The target was an excisionase from Streptomyces, or possibly one domain of it. The site on it comprised two helical stretches and an adjoining loop, offering acidic side chains, arginines, leucines and exposed backbone.

Target sequence: MSAVPRVIEPLLYTPEEAAEALRLGRSTVFEEIRLGRLRTVQIGRCRRIPTDYVAEYIDLLKSESAA

Starting nanobody (VHH) sequence: QLQLVESGGGLVQPGGSLRLSCEASGFTVSISDMYWYRQAPGKQRELVAFINYGGRTAYADSVKGRFTISRDNAKNTVYLQMNSLRPEDTAIYYCVTRQLPGGPYKFYWGKGTPVTVSS

Here is the predicted structure of the unmutated complex.
């Protein structure tokens, strides 16, 4: 029986992980990034989405709907 | 205090052109992400065009090839050149920016400028 694995919550998502978290398709996430609606950071050749930027995107969606 | 003031809206015939302006104060356009949104009656606000701090642009599919976002950093102003206008472009157009770091999850919306495309 192996040791219980330690779970560390990610602070940065890959685009695929952000898609899963948002319940969106990958192509939709890349389109939202292209349109500047979902912000990312670049670390070398890696594009990552901080959890705060996911929250920012959700607030944008709320603003668009509440109008 | 941050302000966004849109102008240049009006009534135009299909196939016509308009240029919208957004004068910004309280922040520097050249280092900011700037957006144009629009809202047609009974619809949600939708993205039209985006320009990032580095000058990269992106457009909604419905306006690609007809609309161009640009900026004049000396005037702290963002523009939307709208060509080949169609009745479905009728909307209130909003200039939008995101707040600089220090305030989470805020987007600032201008009051809007109405555009009507009608024969």

Residues are numbered sequentially along each chain, not by an antibody scheme. All structures and outcomes here were computed predictions, and none was measured in a laboratory.

In the starting design, binder Tyr35 in CDR1, framework Leu47 and several CDR2 residues gathered around the target segment from Arg34 to Arg37. In CDR3, Arg98 linked the backbone of target Gly36 to Glu56, while Tyr105 and Phe107 lay along the target's acidic helix. A script chose the swaps, and each variant was built on and compared with the best design so far, the incumbent.

L100V/Y105T ranked better than the start and became the incumbent. Binder Tyr105 had hydrogen-bonded to target Asp52 and rested against Ala55, Glu56 and Asp59, whereas the smaller threonine touched only Glu56. Position 100 made no lasting contact in either form. Framework contacts also shifted, with binder Arg45 meeting target Glu64, but the contacts did not readily explain the gain.

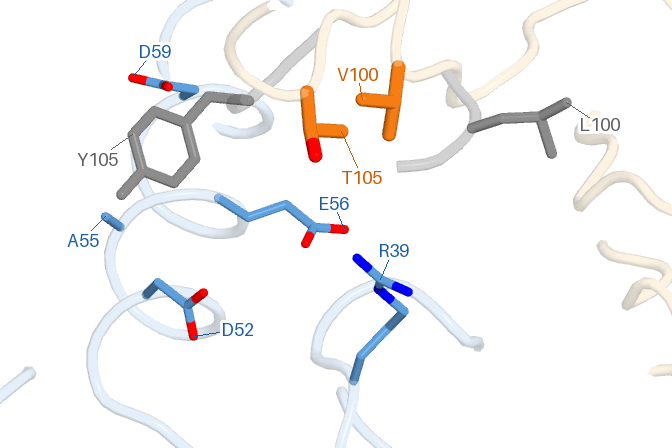
Y105T and L100V are shown with target Arg39, Asp52, Ala55, Glu56 and Asp59, with old side chains gray, new ones orange and target residues blue. Here and below, any dashes link polar atoms that lie close in one sampled model; some don't hold up in repeat predictions, and the text doesn't count them.

Y35F/F50M/F107H was expected to be a stronger binder and was carried forward. Without its hydroxyl, binder residue 35 lost a hydrogen bond to the target Gly36 backbone, and Met50 stayed on Gly36 but left Leu35. His107 kept the old ring's contacts with target Glu56 and Leu60 and added side-chain and backbone hydrogen bonds to Asp59. Elsewhere, binder Asp33 formed a salt bridge with target Arg39, and Arg98 reached the target Arg37 backbone. A polar ring plausibly suited the acidic helix, although no swap could be credited alone.

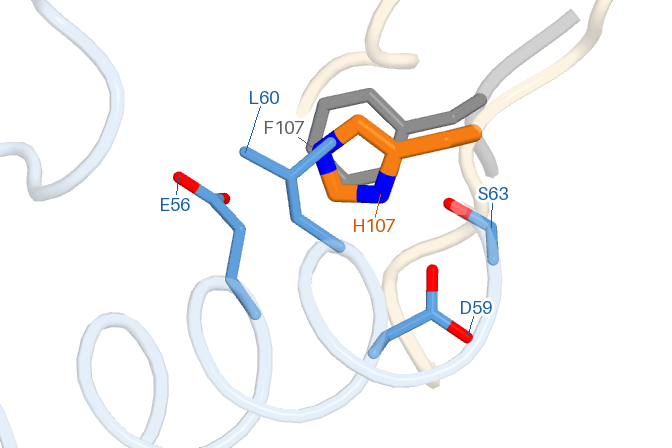
F107H is shown with target Glu56, Asp59, Leu60 and Ser63.

R98L/H107K ranked far worse, and the nanobody could not be placed reliably. Binder Arg98 had donated hydrogen bonds to the backbone of target Gly36 and Arg37 while pairing with Glu56. Leucine can do neither, a likely cause, though the loss of His107 may have contributed.

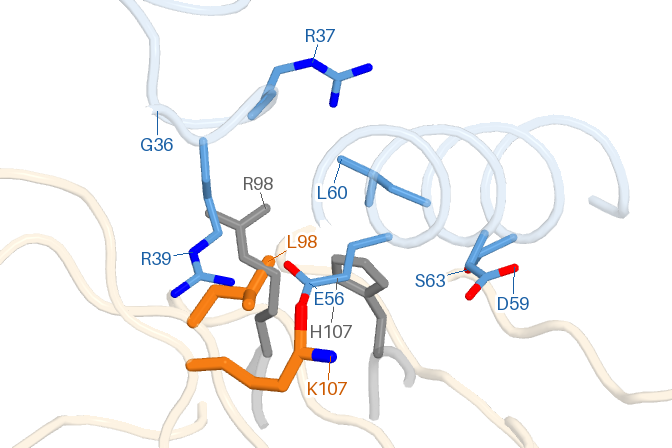
R98L and H107K are shown with target Gly36, Arg37, Glu56, Asp59 and their neighbors.

T105I/H107A ranked about level with the incumbent and was not kept. Binder Ile105 extended beyond target Glu56 to Asp52 and Ala55, while Ala107 retained only the backbone hydrogen bond to Asp59. Either the histidine side chain mattered little or the isoleucine made up for it.

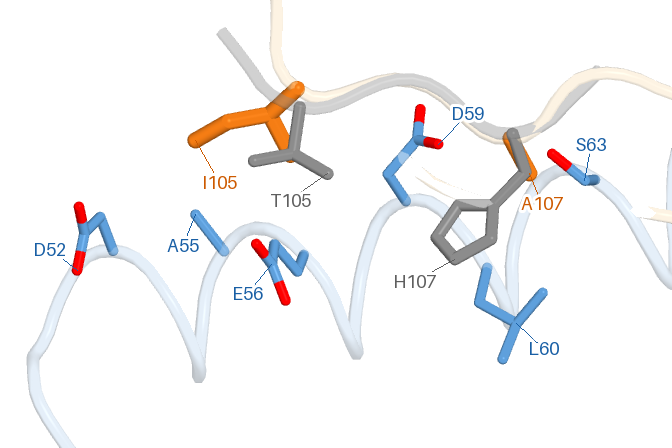
H107A and T105I are shown along the target helix, including Asp52, Ala55, Glu56 and Asp59.

A far weaker binder was expected from D33T/Y59F/R98K, for which no dependable pose emerged. Threonine removed the binder charge that had paired with target Arg39, whereas Tyr59 had bonded to target Arg34 through its backbone, which phenylalanine shares. Lysine preserved the charge at 98 but not the branched guanidinium group, so charge there was insufficient, at least in this combination.

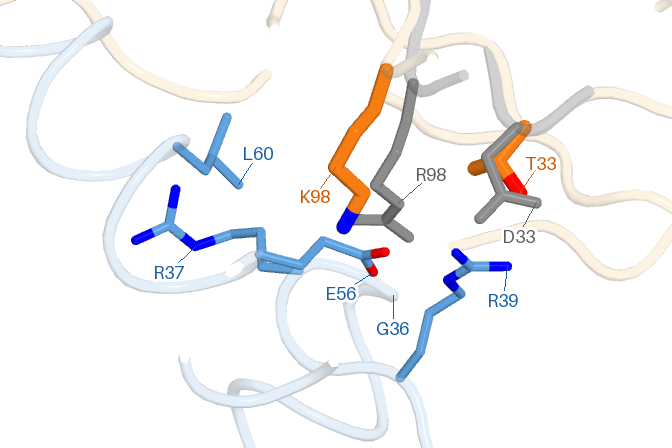
R98K and D33T are laid onto the earlier design's pose, beside target Gly36, Arg37, Arg39 and Glu56.

I31T/P101V ranked better and became the incumbent. Binder residue 31 had no stable target contact before or after, and Val101 lost the proline's glancing contact with target Arg39. Binder Met50 gained contact with target Leu35, while His107 lay less closely against Asp59. An indirect effect on loop shape was possible, but the contacts did not establish a cause.

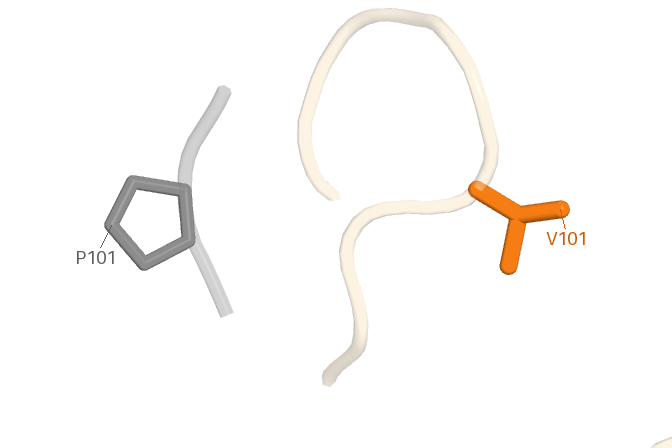
P101V is shown with the old binder laid onto the new pose and no target residue near enough to draw.

R56D/Y59Q/H107I ranked far worse. Binder Arg56 had hydrogen-bonded to the backbone of target Arg34, and aspartate, shorter and unable to donate that bond, lost contact. Gln59 kept its backbone bond to Arg34. Ile107 lay against target Leu60 and Ser63 but gave up the bonds to Asp59. The polar losses at 56 and 107 were the likeliest causes.

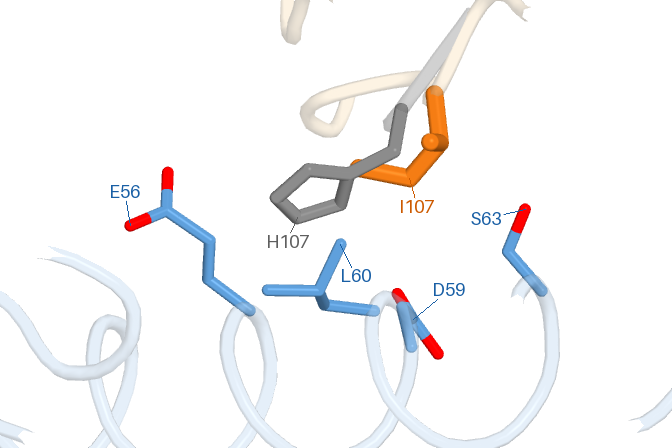
H107I is shown with target Glu56, Asp59, Leu60 and Ser63.

M50F/H107F left the ranking essentially unchanged, so the incumbent stayed. Binder Phe50 covered target Leu35 and Gly36 as methionine had, and Phe107 sat on Glu56 and Leu60 without bonding to Asp59. This suggested that the Asp59 bonds were dispensable, and pointed toward Y35F as the useful part of the earlier triple swap.

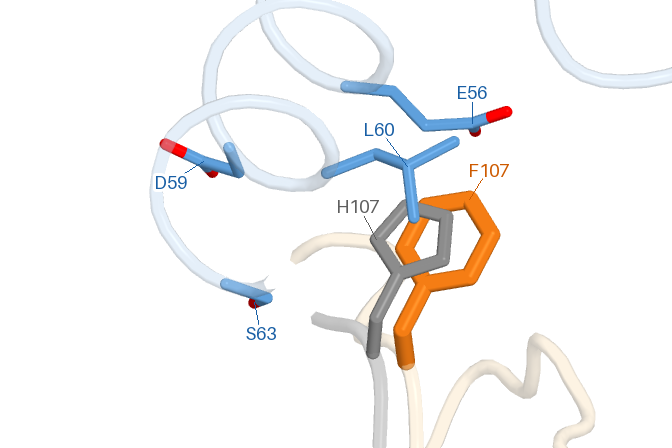
H107F is shown beside target Glu56, Asp59, Leu60 and Ser63.

M50F/V100L/H107F also ranked about the same and was set aside. The phenylalanines made the same contacts as in the preceding variant, and neither valine nor leucine at binder position 100 engaged the target. That indifference hinted that Y105T had mattered more than L100V in the first variant.

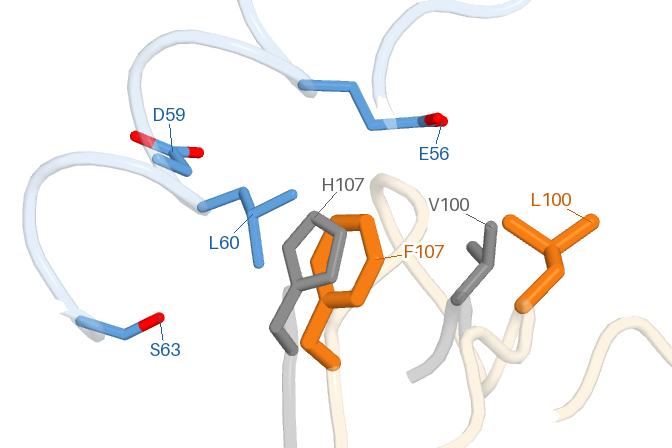
H107F and V100L are shown with target Glu56, Asp59, Leu60 and Ser63.

R98Q/T105Y was expected to be a much weaker binder and yielded no trustworthy complex. Glutamine can donate hydrogen bonds, but it is shorter than arginine and cannot form the salt bridge to target Glu56. Binder Tyr105 had been compatible with a defined pose in the starting design, so suspicion fell mainly on position 98.

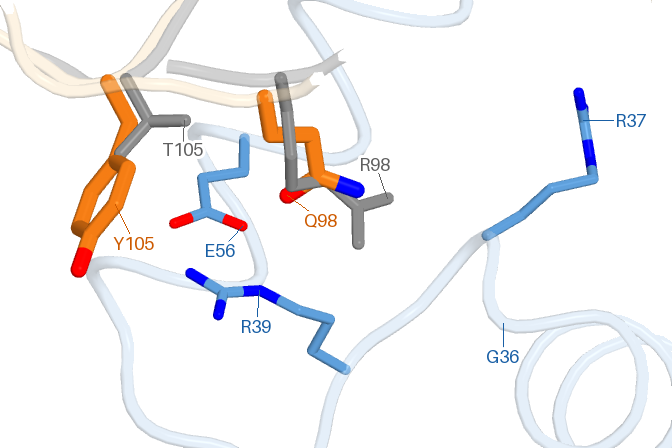
R98Q and T105Y are shown with target Gly36, Arg37, Arg39 and Glu56.

With F35Y/M50F the design ranked worse. Binder Tyr35 regained its hydrogen bond to the target Gly36 backbone, and Phe50 kept methionine's contacts, but Arg98 lost its bonds to Gly36 and Arg37. Because M50F had been tolerated alongside H107F, the hydroxyl was the likelier cause, perhaps by competing with Arg98 for the loop backbone.

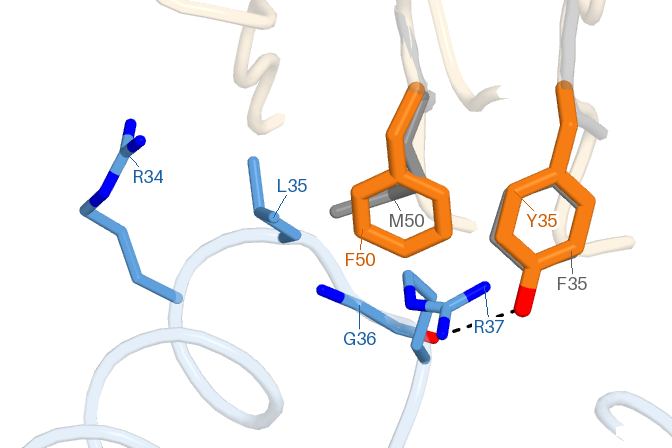
F35Y and M50F are shown with target Arg34, Leu35, Gly36 and Arg37.

F35S/R98L ranked far worse, and its placement was uncertain. The swaps removed both the binder ring resting on target Gly36 and the arginine bonded to that same loop, and their effects could not be separated.

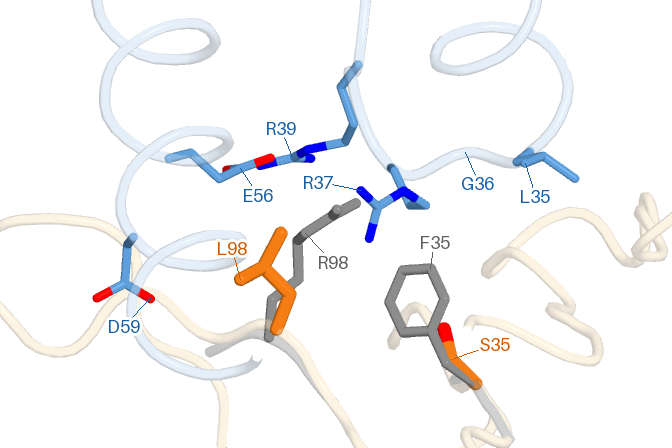
R98L and F35S are laid onto the earlier design's pose, near target Leu35, Gly36, Arg37 and Glu56.

F35S/M50L/A58H was expected to bind far more weakly. Binder Ser35 no longer reached target Gly36, and Leu50 only grazed Leu35 and Gly36. His58 stayed on target Leu35 and added a hydrogen bond to the Arg34 backbone, but binder Arg56 and Tyr59 lost theirs to that residue. Looser packing, possibly with crowding at 58, seemed to outweigh the new bond.

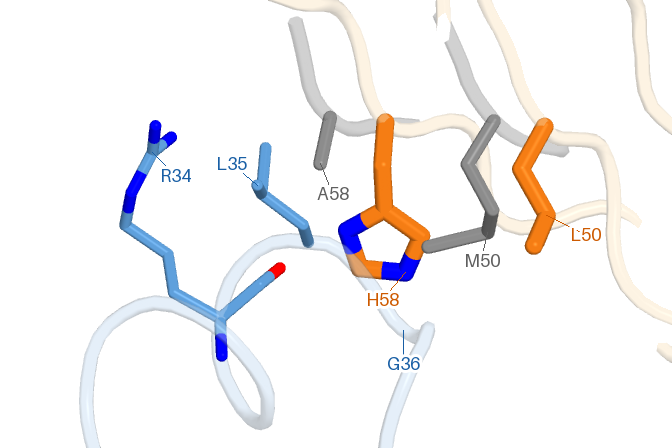
A58H and M50L are shown with target Arg34, Leu35 and Gly36.

D33A/F35H/Y59W ranked far below the incumbent. Binder Ala33 lost the salt bridge to target Arg39, His35 made only marginal contact with Leu35 and Gly36, and the bulkier Trp59 lost the backbone bond to Arg34. The hold on this segment appeared to slacken throughout, even with Arg98 present.

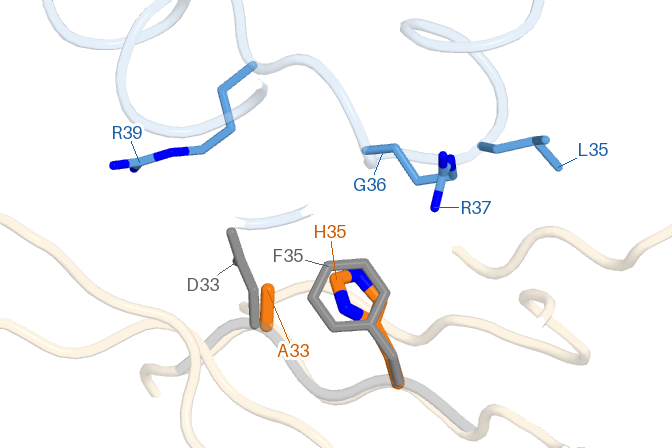
F35H and D33A are shown with target Leu35, Gly36, Arg37 and Arg39.

For D33E/Y59D/R98H the prediction was a far weaker binder with no well-defined pose. Glutamate kept the charge facing target Arg39, and aspartate removed the ring at binder position 59. Histidine at 98, short and mostly neutral, probably could not span target Gly36 and Glu56 as arginine had.

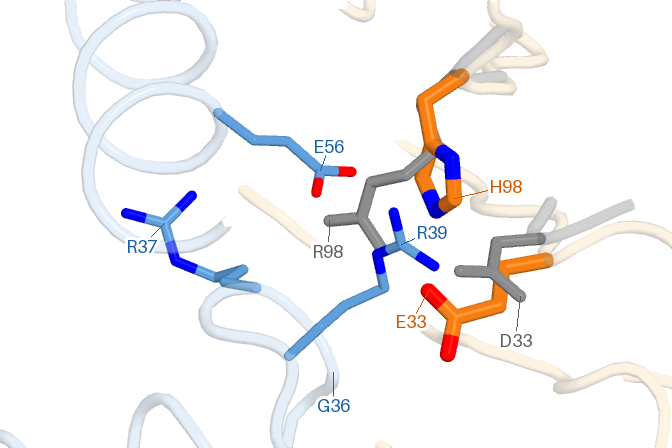
R98H and D33E are shown with target Gly36, Arg37, Arg39 and Glu56.

F35V/H107D ranked much worse and could not be positioned with confidence. Valine offered less surface than the binder ring that had covered target Gly36, and Asp107 put a negative charge where histidine had met target Glu56 and Asp59. Lost packing and repulsion were both plausible.

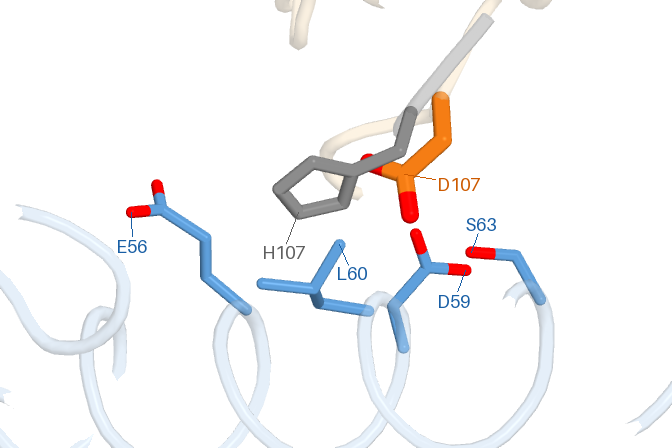
H107D is laid onto the earlier design's pose, beside target Glu56, Asp59, Leu60 and Ser63.

R56W/R98W was expected to be a far weaker binder, again without a reliable pose. Both binder arginines had donated hydrogen bonds to the target backbone, at Arg34 and at Gly36 and Arg37 respectively. Rigid, uncharged indoles presumably could not reproduce that geometry or the pairing with target Glu56.

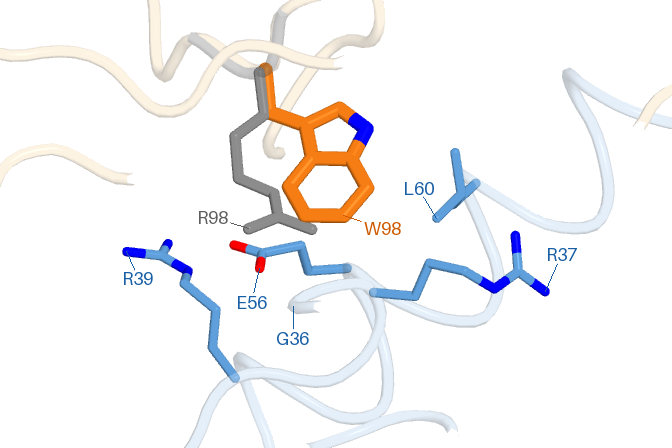
R98W is laid onto the earlier design's pose, among target Gly36, Arg37, Arg39, Glu56 and Leu60.

The best design overall therefore carried I31T/Y35F/F50M/L100V/P101V/Y105T/F107H. It ranked far better than the start, and its interface was predicted with moderate confidence.

Final sequence: QLQLVESGGGLVQPGGSLRLSCEASGFTVSTSDMFWYRQAPGKQRELVAMINYGGRTAYADSVKGRFTISRDNAKNTVYLQMNSLRPEDTAIYYCVTRQVVGGPTKHYWGKGTPVTVSS

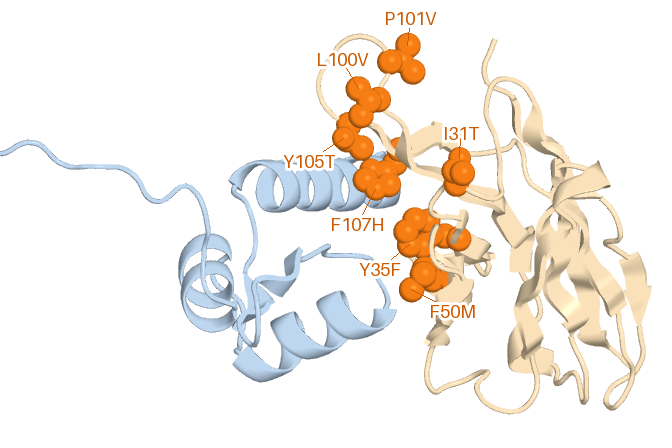
The final complex is shown with the target pale blue, the binder pale orange and side chains that differ from the start as orange spheres.

The predictions favored a binder that held the target segment from Arg34 to Arg39 and tied it to the acidic helix. Binder Arg98 appeared central, bonding to the loop backbone and target Glu56: every variant lacking it ranked far worse, although each carried other swaps. Around it, the preferred arrangement had phenylalanine at 35 on target Gly36, methionine or phenylalanine at 50 over Leu35, and Asp33 opposite Arg39. Binder Arg56 and the Tyr59 backbone held target Arg34, with a small Ala58 between them. Framework Tyr37, Arg45, Leu47 and Trp109 also made contact but were never varied.

The rest of CDR3 was more permissive, accepting valine or leucine at 100, threonine or isoleucine at 105, and histidine, phenylalanine or alanine at 107 in the combinations tried. The predictions argued against replacing Arg98, placing a small or polar residue or a tyrosine at 35, introducing acids at 56 or 107, and adding a hydrogen bond at the expense of those already holding the target loop.